Engineer: The target is a HIT domain-containing protein from Streptomyces, possibly just one domain of it, and the binder is a 63-residue minibinder.

Target sequence: MATLFSRIIAGELPGRFVWQDPEVTAFLTIAPLRPGHTLVVPRREVDRWTDADGALLARCFEVAQAIGQGVQRAWDAPRAGVVIAGFEVPHLHIHVAPVWDMSDFDFSKAKPEEDQSALDEAAAKLRAALLELGYEQARDTGPEL

Starting binder: MELELEKEFTFDEFKEEMKKRGGYILFLWLMRVKKKLEVQVGRDEYFVVDREKEMVYSYRRIN

Co-folded model of the target and the binder:
């Protein structure tokens, strides 16, 4: 049995990936707080971040830092915001988004029905920023179907 | 492992249920299923999305 995110990682559901490496992947959420709102997800299923192996958690945050640099560059944002919650999907995911003030952390304001072309544009923009920053893990980030 | 069917939803009923439980983003992802897919959504909770029948089946693990 596999979580939603394992299904996306396996290509059984579509994902807009911006990072691939052996341990960690990152893809856009379909209900962004802001354009570029990304989920950093370990390939290994672990529910709560407080249960994660320390080395895996450290690697997840290295990737989250890279995504944060990417969203700041791509959207000229003053900060990258980070949240771990996990109420909907029992698979560790770190939210990383470009943010301008505290109201950007209000998940009730997420835009669930985001235009699919807007998500494609945001993914391309973030991938380009990550590559400009030297992160080759953003290359070849499309899903296998 | 054994699963017990707890409930069946039409897609419209499932949308409203997911809004009530704070799972609307999960609903949006699940509506991308092309044919049929089983997804774990809790320690003992699973959804089966069937696009052809336009139904979601909620299962509970019973052991």

What is the site like?

Analyst: It combines the target's N-terminal segment, including Leu4, Arg7 and Ile8 in a helix, with Leu13, the stretch from Phe27 to Ala31, and loops bearing Glu88 and Pro112. The binder meets it mainly with its second helix and second strand. All structures and binding outcomes here are computational estimates, and none has been measured.

Engineer: What does V33S do, in the loop after that binder helix?

Analyst: It is predicted to weaken binding. Val33 rests against the target's Leu13, which serine hardly reaches, and the binder's Leu28 also loses the target's Ile30. A small polar side chain probably covers this hydrophobic spot poorly.

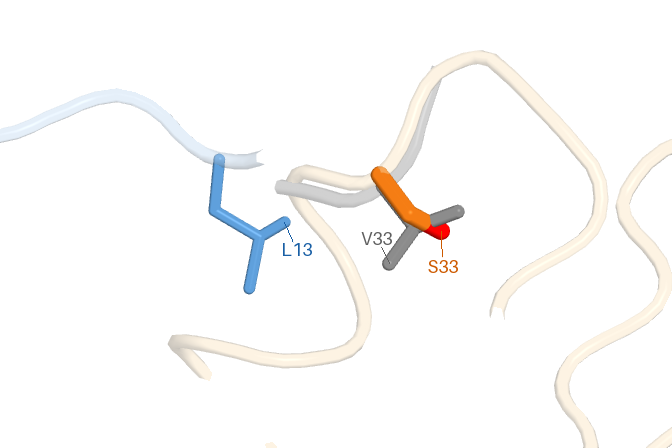
V33S beside the target's Leu13, with the old side chain gray, the new one orange and target residues blue. Throughout, dashed lines are the polar contacts of just the one model drawn; the description keeps to bonds found in a majority of the models.

Engineer: And L26F, within the helix?

Analyst: Predicted binding weakens sharply. Leu26 packs against the target's Leu4 while its backbone hydrogen-bonds to Glu88. Phenylalanine keeps Leu4 and adds Val89, but that bond goes, as does the binder's Leu28 contact with Ile30. The ring may be too bulky to let the helix sit properly.

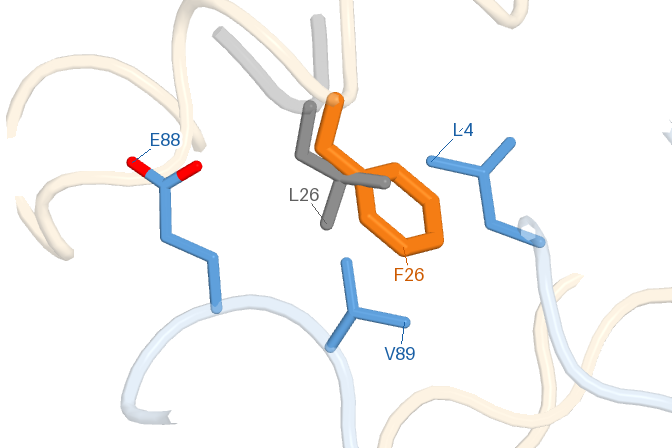
L26F with the target's Leu4, Glu88 and Val89.

Engineer: How does G23Y fare, just before the helix?

Analyst: This mutation is expected to weaken binding. Glycine only grazes the target's Glu88, whereas tyrosine lies against Phe87 and Glu88 and hydrogen-bonds to the Phe87 backbone. Those added contacts don't explain the loss.

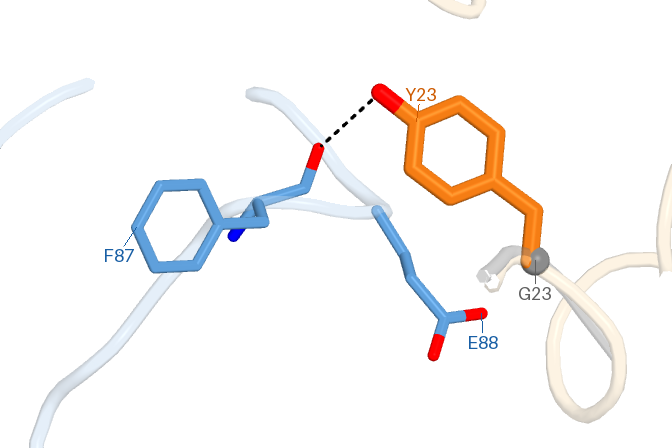
G23Y near the target's Phe87 and Glu88.

Engineer: What about L37A, in the second strand?

Analyst: The prediction is much weaker binding. Leu37 nestles among the target's Arg7, Glu12 and Leu13, and alanine holds no lasting contact. The binder's Met1 and Leu28 also lose the target's Met1 and Ile30. Leucine seems to supply the reach needed to cover Leu13 and the nonpolar stems of the charged residues.

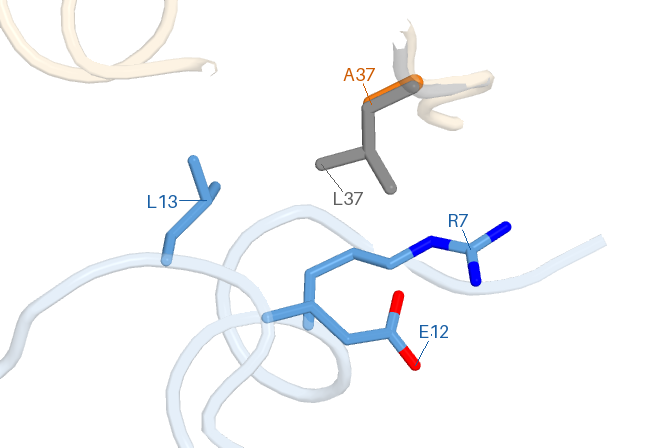
L37A with the target's Arg7, Glu12 and Leu13.

Engineer: Further along that strand, what does Q40R do?

Analyst: It is predicted to strengthen binding, and this variant becomes the running best. Gln40 makes a backbone-to-backbone hydrogen bond with the target's Ala2. Arginine preserves it, packs against Thr3 and forms a salt bridge with Glu45. Its length and positive charge likely bring that acid within reach without disturbing the backbone pairing.

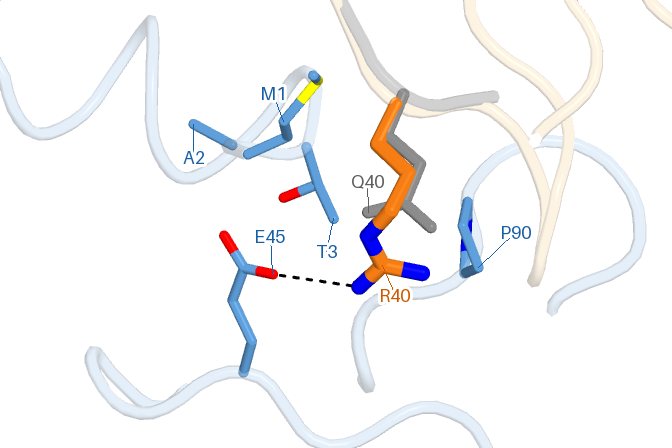
Q40R with target residues including Ala2, Thr3 and Glu45.

Engineer: With Arg40 carried forward, what happens with W29L in the helix?

Analyst: Binding is predicted to weaken greatly. Trp29 spreads across the target's Leu4, Ile8, Phe27, Thr29 and Ile30. With leucine, the binder has no reliably predicted placement, so there are no new contacts to interpret. Presumably leucine is too small to fill the broad, mostly hydrophobic pocket that the indole ring occupies.

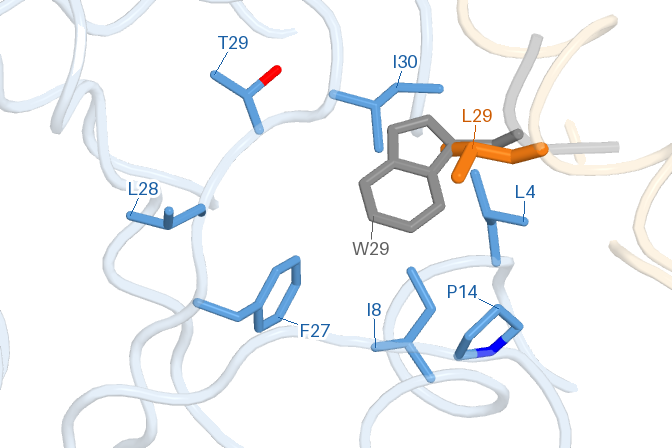
W29L among target residues including Leu4, Ile8, Phe27, Thr29 and Ile30.

Engineer: And Y24L, at the start of the helix?

Analyst: Predicted binding is essentially unchanged, so Tyr24 stays. In the running best, tyrosine only brushes the target's Glu88 and Pro112, and leucine only brushes Glu88. Neither appears to contribute much in this setting.

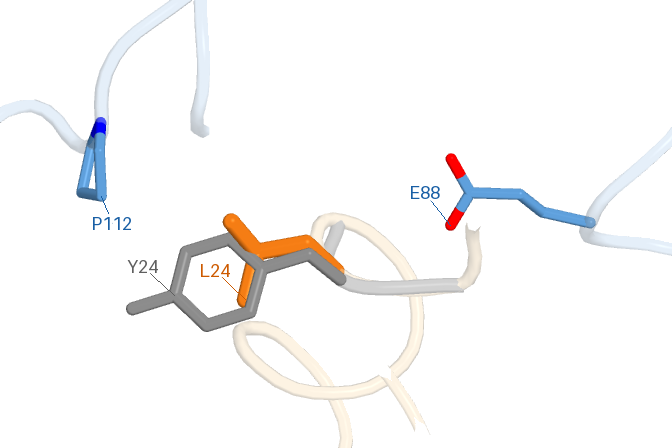
Y24L near the target's Glu88 and Pro112.

Engineer: What comes of V41K, in the loop after the strand?

Analyst: Weaker binding is predicted. Valine makes only glancing contact with the target's Glu88 and Pro90. Lysine lies along Glu88 and hydrogen-bonds to the backbone of Phe87 and Glu88. Confining a flexible, charged side chain may cost more than those bonds return, though the contacts don't settle it.

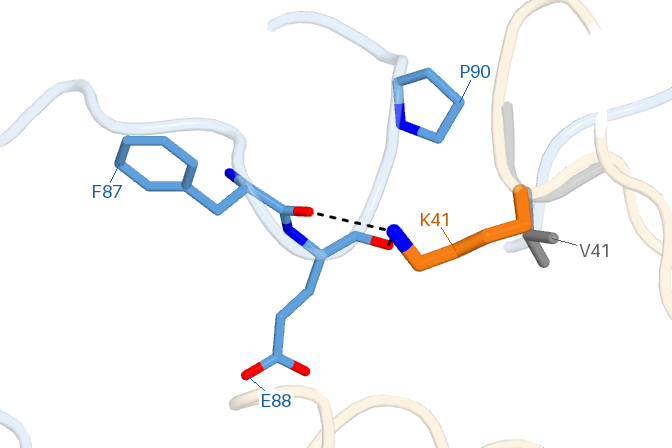
V41K with the target's Phe87, Glu88 and Pro90.

Engineer: How does L37R do?

Analyst: It is predicted to weaken binding severely. Leucine's packing against the target's Arg7, Glu12 and Leu13 gives way to a complex that cannot be modelled with confidence. Arginine has length, but its charge may be unwelcome beside Leu13 and Arg7.

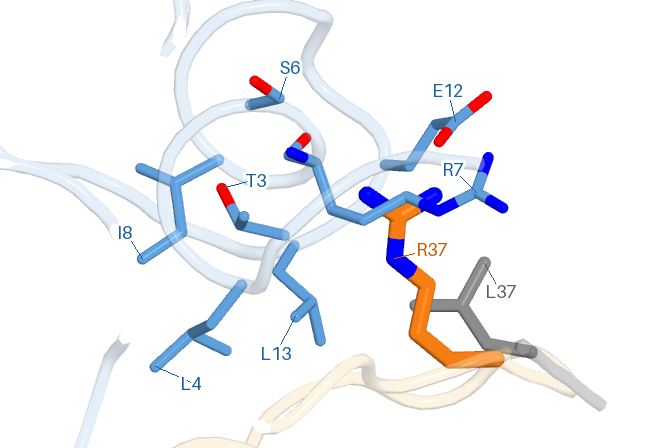
L37R laid onto the earlier design's pose, with target residues including Arg7, Glu12 and Leu13.

Engineer: And the opposite charge, L37E?

Analyst: Here too, predicted binding weakens drastically. Glutamate might in principle pair with the target's Arg7, but no trustworthy arrangement emerges to replace leucine's contacts. Taken with alanine and arginine, this suggests the spot needs hydrophobic bulk, for which neither charge substitutes.

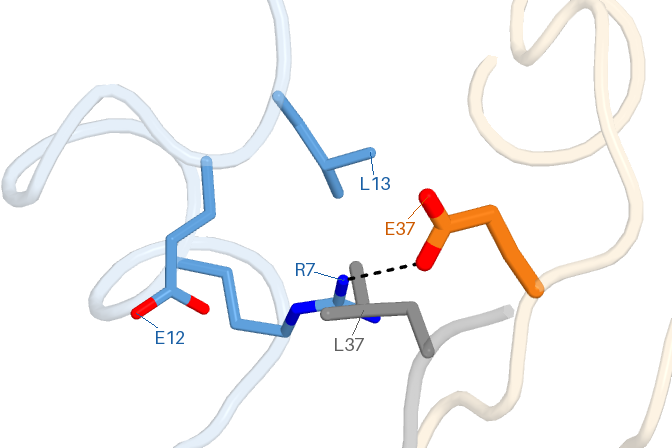
L37E with the target's Arg7, Glu12 and Leu13.

Engineer: Back in the helix, what does L28I do?

Analyst: The mutation is predicted to weaken binding. Leu28 touches the target's Pro112 in the running best. Isoleucine keeps that and adds Ile30, while the binder's Ile25 gains Glu88, so lost contacts aren't the explanation. Branching close to the backbone may suit this helical position less well.

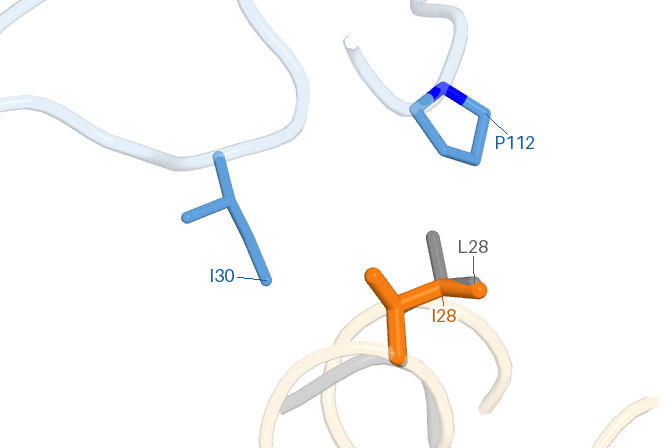
L28I with the target's Ile30 and Pro112.

Engineer: What about I25M, also in the helix?

Analyst: Stronger binding is predicted, making this variant the running best. Ile25 packs against the target's Ala31, whereas methionine reaches Phe5 and Glu88, retaining the backbone hydrogen bond to Glu88. The binder's Trp29 also gains Phe5, Leu39 and a hydrogen bond to the Pro14 backbone. A flexible, unbranched hydrophobic side chain may let the helix settle more snugly.

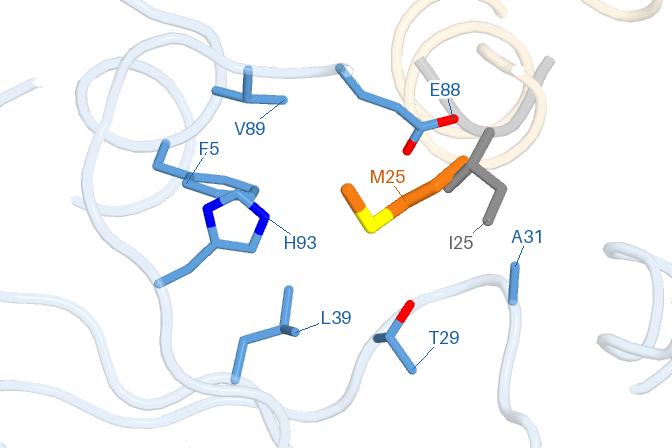
I25M among target residues including Phe5, Ala31, Leu39 and Glu88.

Engineer: With Met25 and Arg40 in place, how does L28Q fare?

Analyst: Predicted binding stays about level, and Leu28 is retained. Leucine now contacts the target's Ile30, Ala31 and Pro112, and glutamine keeps Ile30 and Pro112. The binder's Met25 trades Phe5 for Leu39 and His95, while Leu26 loses Leu4. Since glutamine is tolerated and isoleucine was not, shape may matter more than hydrophobicity here.

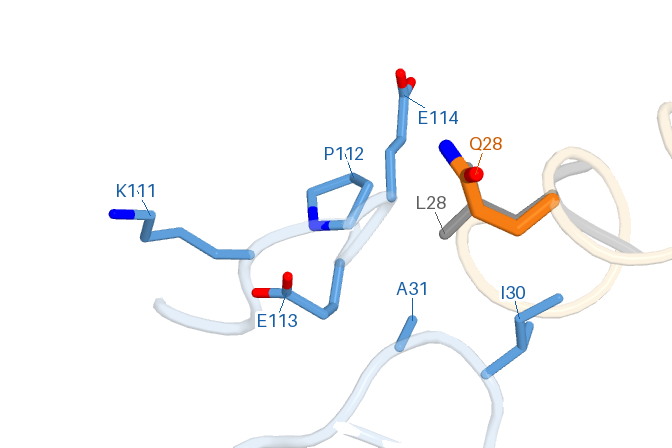
L28Q with target residues including Ile30, Ala31 and Pro112.

Engineer: And glutamine at the other position, M25Q?

Analyst: That is expected to weaken binding substantially. Glutamine hydrogen-bonds to the target's Thr29 and touches Ala31, but gives up methionine's packing on Phe5 and Glu88 and the backbone bond to Glu88. The binder's Trp29 also loses its links to Phe5, Leu39 and Pro14. Though similar in size to methionine, glutamine is probably too polar for this setting.

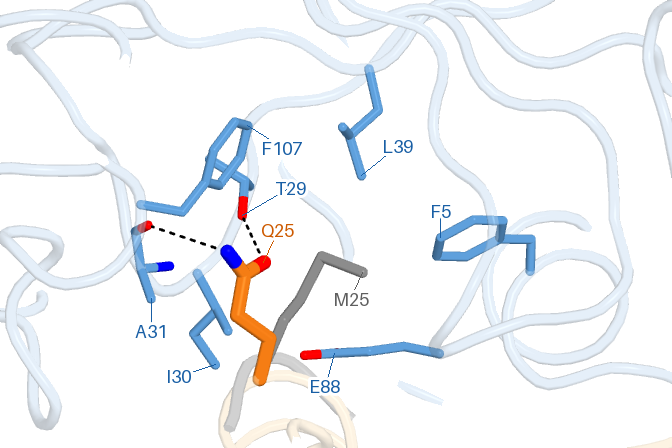
M25Q among target residues including Phe5, Thr29, Ala31 and Glu88.

Engineer: What does Y24L do on the present running best?

Analyst: This time it is predicted to strengthen binding, and the variant becomes the running best. Tyr24 here packs against the target's Pro112, with a backbone hydrogen bond to Glu88. Leucine keeps both and adds Ala31 and Ala110. Elsewhere in the binder, Leu26 gains packing on Glu88 and Arg32 forms a salt bridge with Glu114, although Met25 loses Phe5.

The only sequence difference from the earlier Y24L variant is Met25, which may position the helix so that leucine fits against these small nonpolar residues. A mutation's effect can depend on its neighbours.

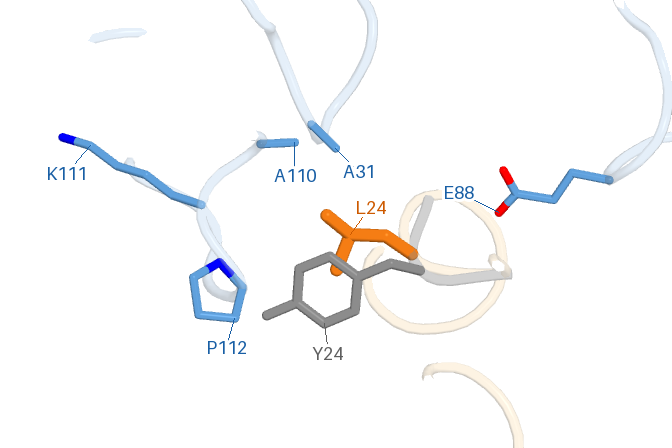
Y24L with target residues including Ala31, Glu88, Ala110 and Pro112.

Engineer: With Leu24 carried forward too, what about G23K?

Analyst: No real change in binding is predicted, so Gly23 stays. Lysine packs against the target's Glu88, which glycine scarcely meets. The binder's Met25 and Val33 regain Phe5 and Leu13, while Leu26 loses its packing on Glu88. As with tyrosine, more contact from this position brings no predicted benefit.

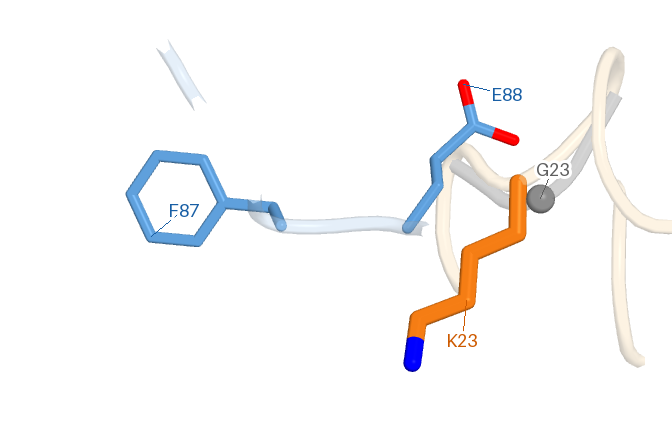
G23K near the target's Phe87 and Glu88.

Engineer: How does M25W turn out?

Analyst: It is predicted to weaken binding greatly. Methionine packs against the target's Glu88 and bonds to it through the backbone. Tryptophan touches Leu4, Ala31, Glu88 and Val89, and hydrogen-bonds to Glu88 by its side chain instead. The binder's Leu28 and Arg40 pick up Pro112 and Pro90, but Leu24 loses Ala31, Ala110 and its own backbone bond to Glu88. The large ring likely displaces the start of the helix.

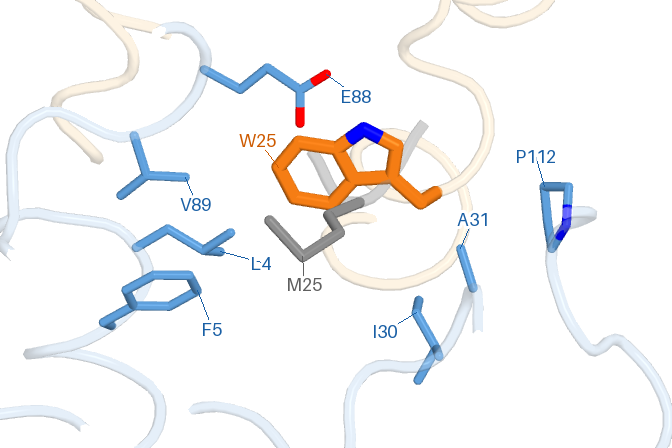
M25W among target residues including Leu4, Ala31, Glu88 and Val89.

Engineer: And L26Y?

Analyst: Much weaker binding is predicted. Tyrosine touches the target's Leu4, Glu88 and Val89, just as leucine does, but the bond from the binder's backbone to Glu88 is replaced by one to the target's Glu88 backbone. The binder's Val39 loses Thr3. Met25 regains Phe5 and Arg32 moves away from the like-charged Arg16, evidently without compensating. As with phenylalanine, an aromatic ring seems to upset the backbone's hold on Glu88.

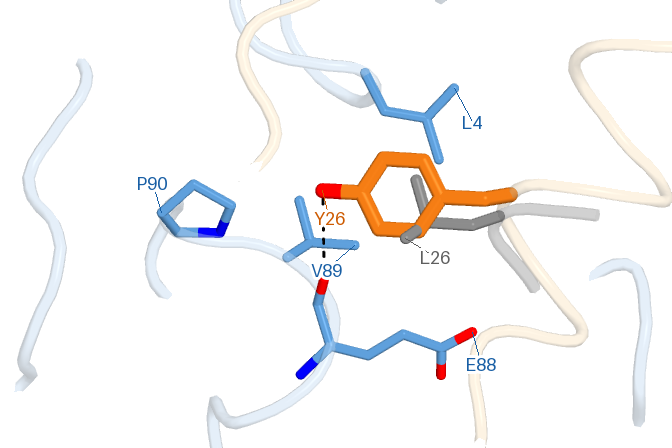
L26Y with the target's Leu4, Glu88, Val89 and Pro90.

Engineer: Which design is best overall?

Analyst: The one combining Q40R, I25M and Y24L. It is predicted to bind far more strongly than the starting design, with a confidently modelled interface.

Final binder: MELELEKEFTFDEFKEEMKKRGGLMLFLWLMRVKKKLEVRVGRDEYFVVDREKEMVYSYRRIN

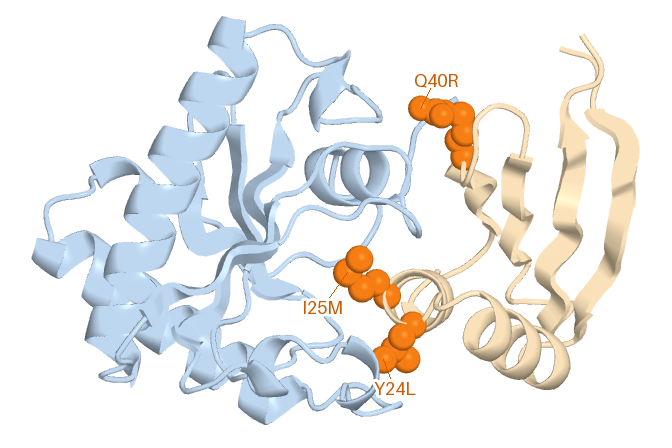
The whole final complex, with the target pale blue, the binder pale orange and side chains that differ from the start as orange spheres.

Engineer: So what does this target want from a binder?

Analyst: The predictions favor a hydrophobic core of well-matched shapes. The binder's Trp29 fills the pocket around the target's Leu4, Phe5, Ile8, Phe27 and Ile30, while Leu37 covers Arg7 and Leu13, with Val33 preferred to serine nearby. At the start of the helix, the binder's Leu24, Met25 and Leu26 all hydrogen-bond through their backbones to the target's Glu88. They favor medium-sized nonpolar side chains, with leucine at 24 helping once methionine is at 25. On the strand, Arg40 pairs its backbone with the target's Ala2 and its charge with Glu45.

They disfavor leucine in place of Trp29, alanine or a charge at binder position 37, glutamine or tryptophan at 25, and aromatic rings at 26. Position 28 accepts leucine or glutamine better than isoleucine. Tyrosine at 23 and lysine at 41 are also best avoided, since both add contacts yet weaken predicted binding.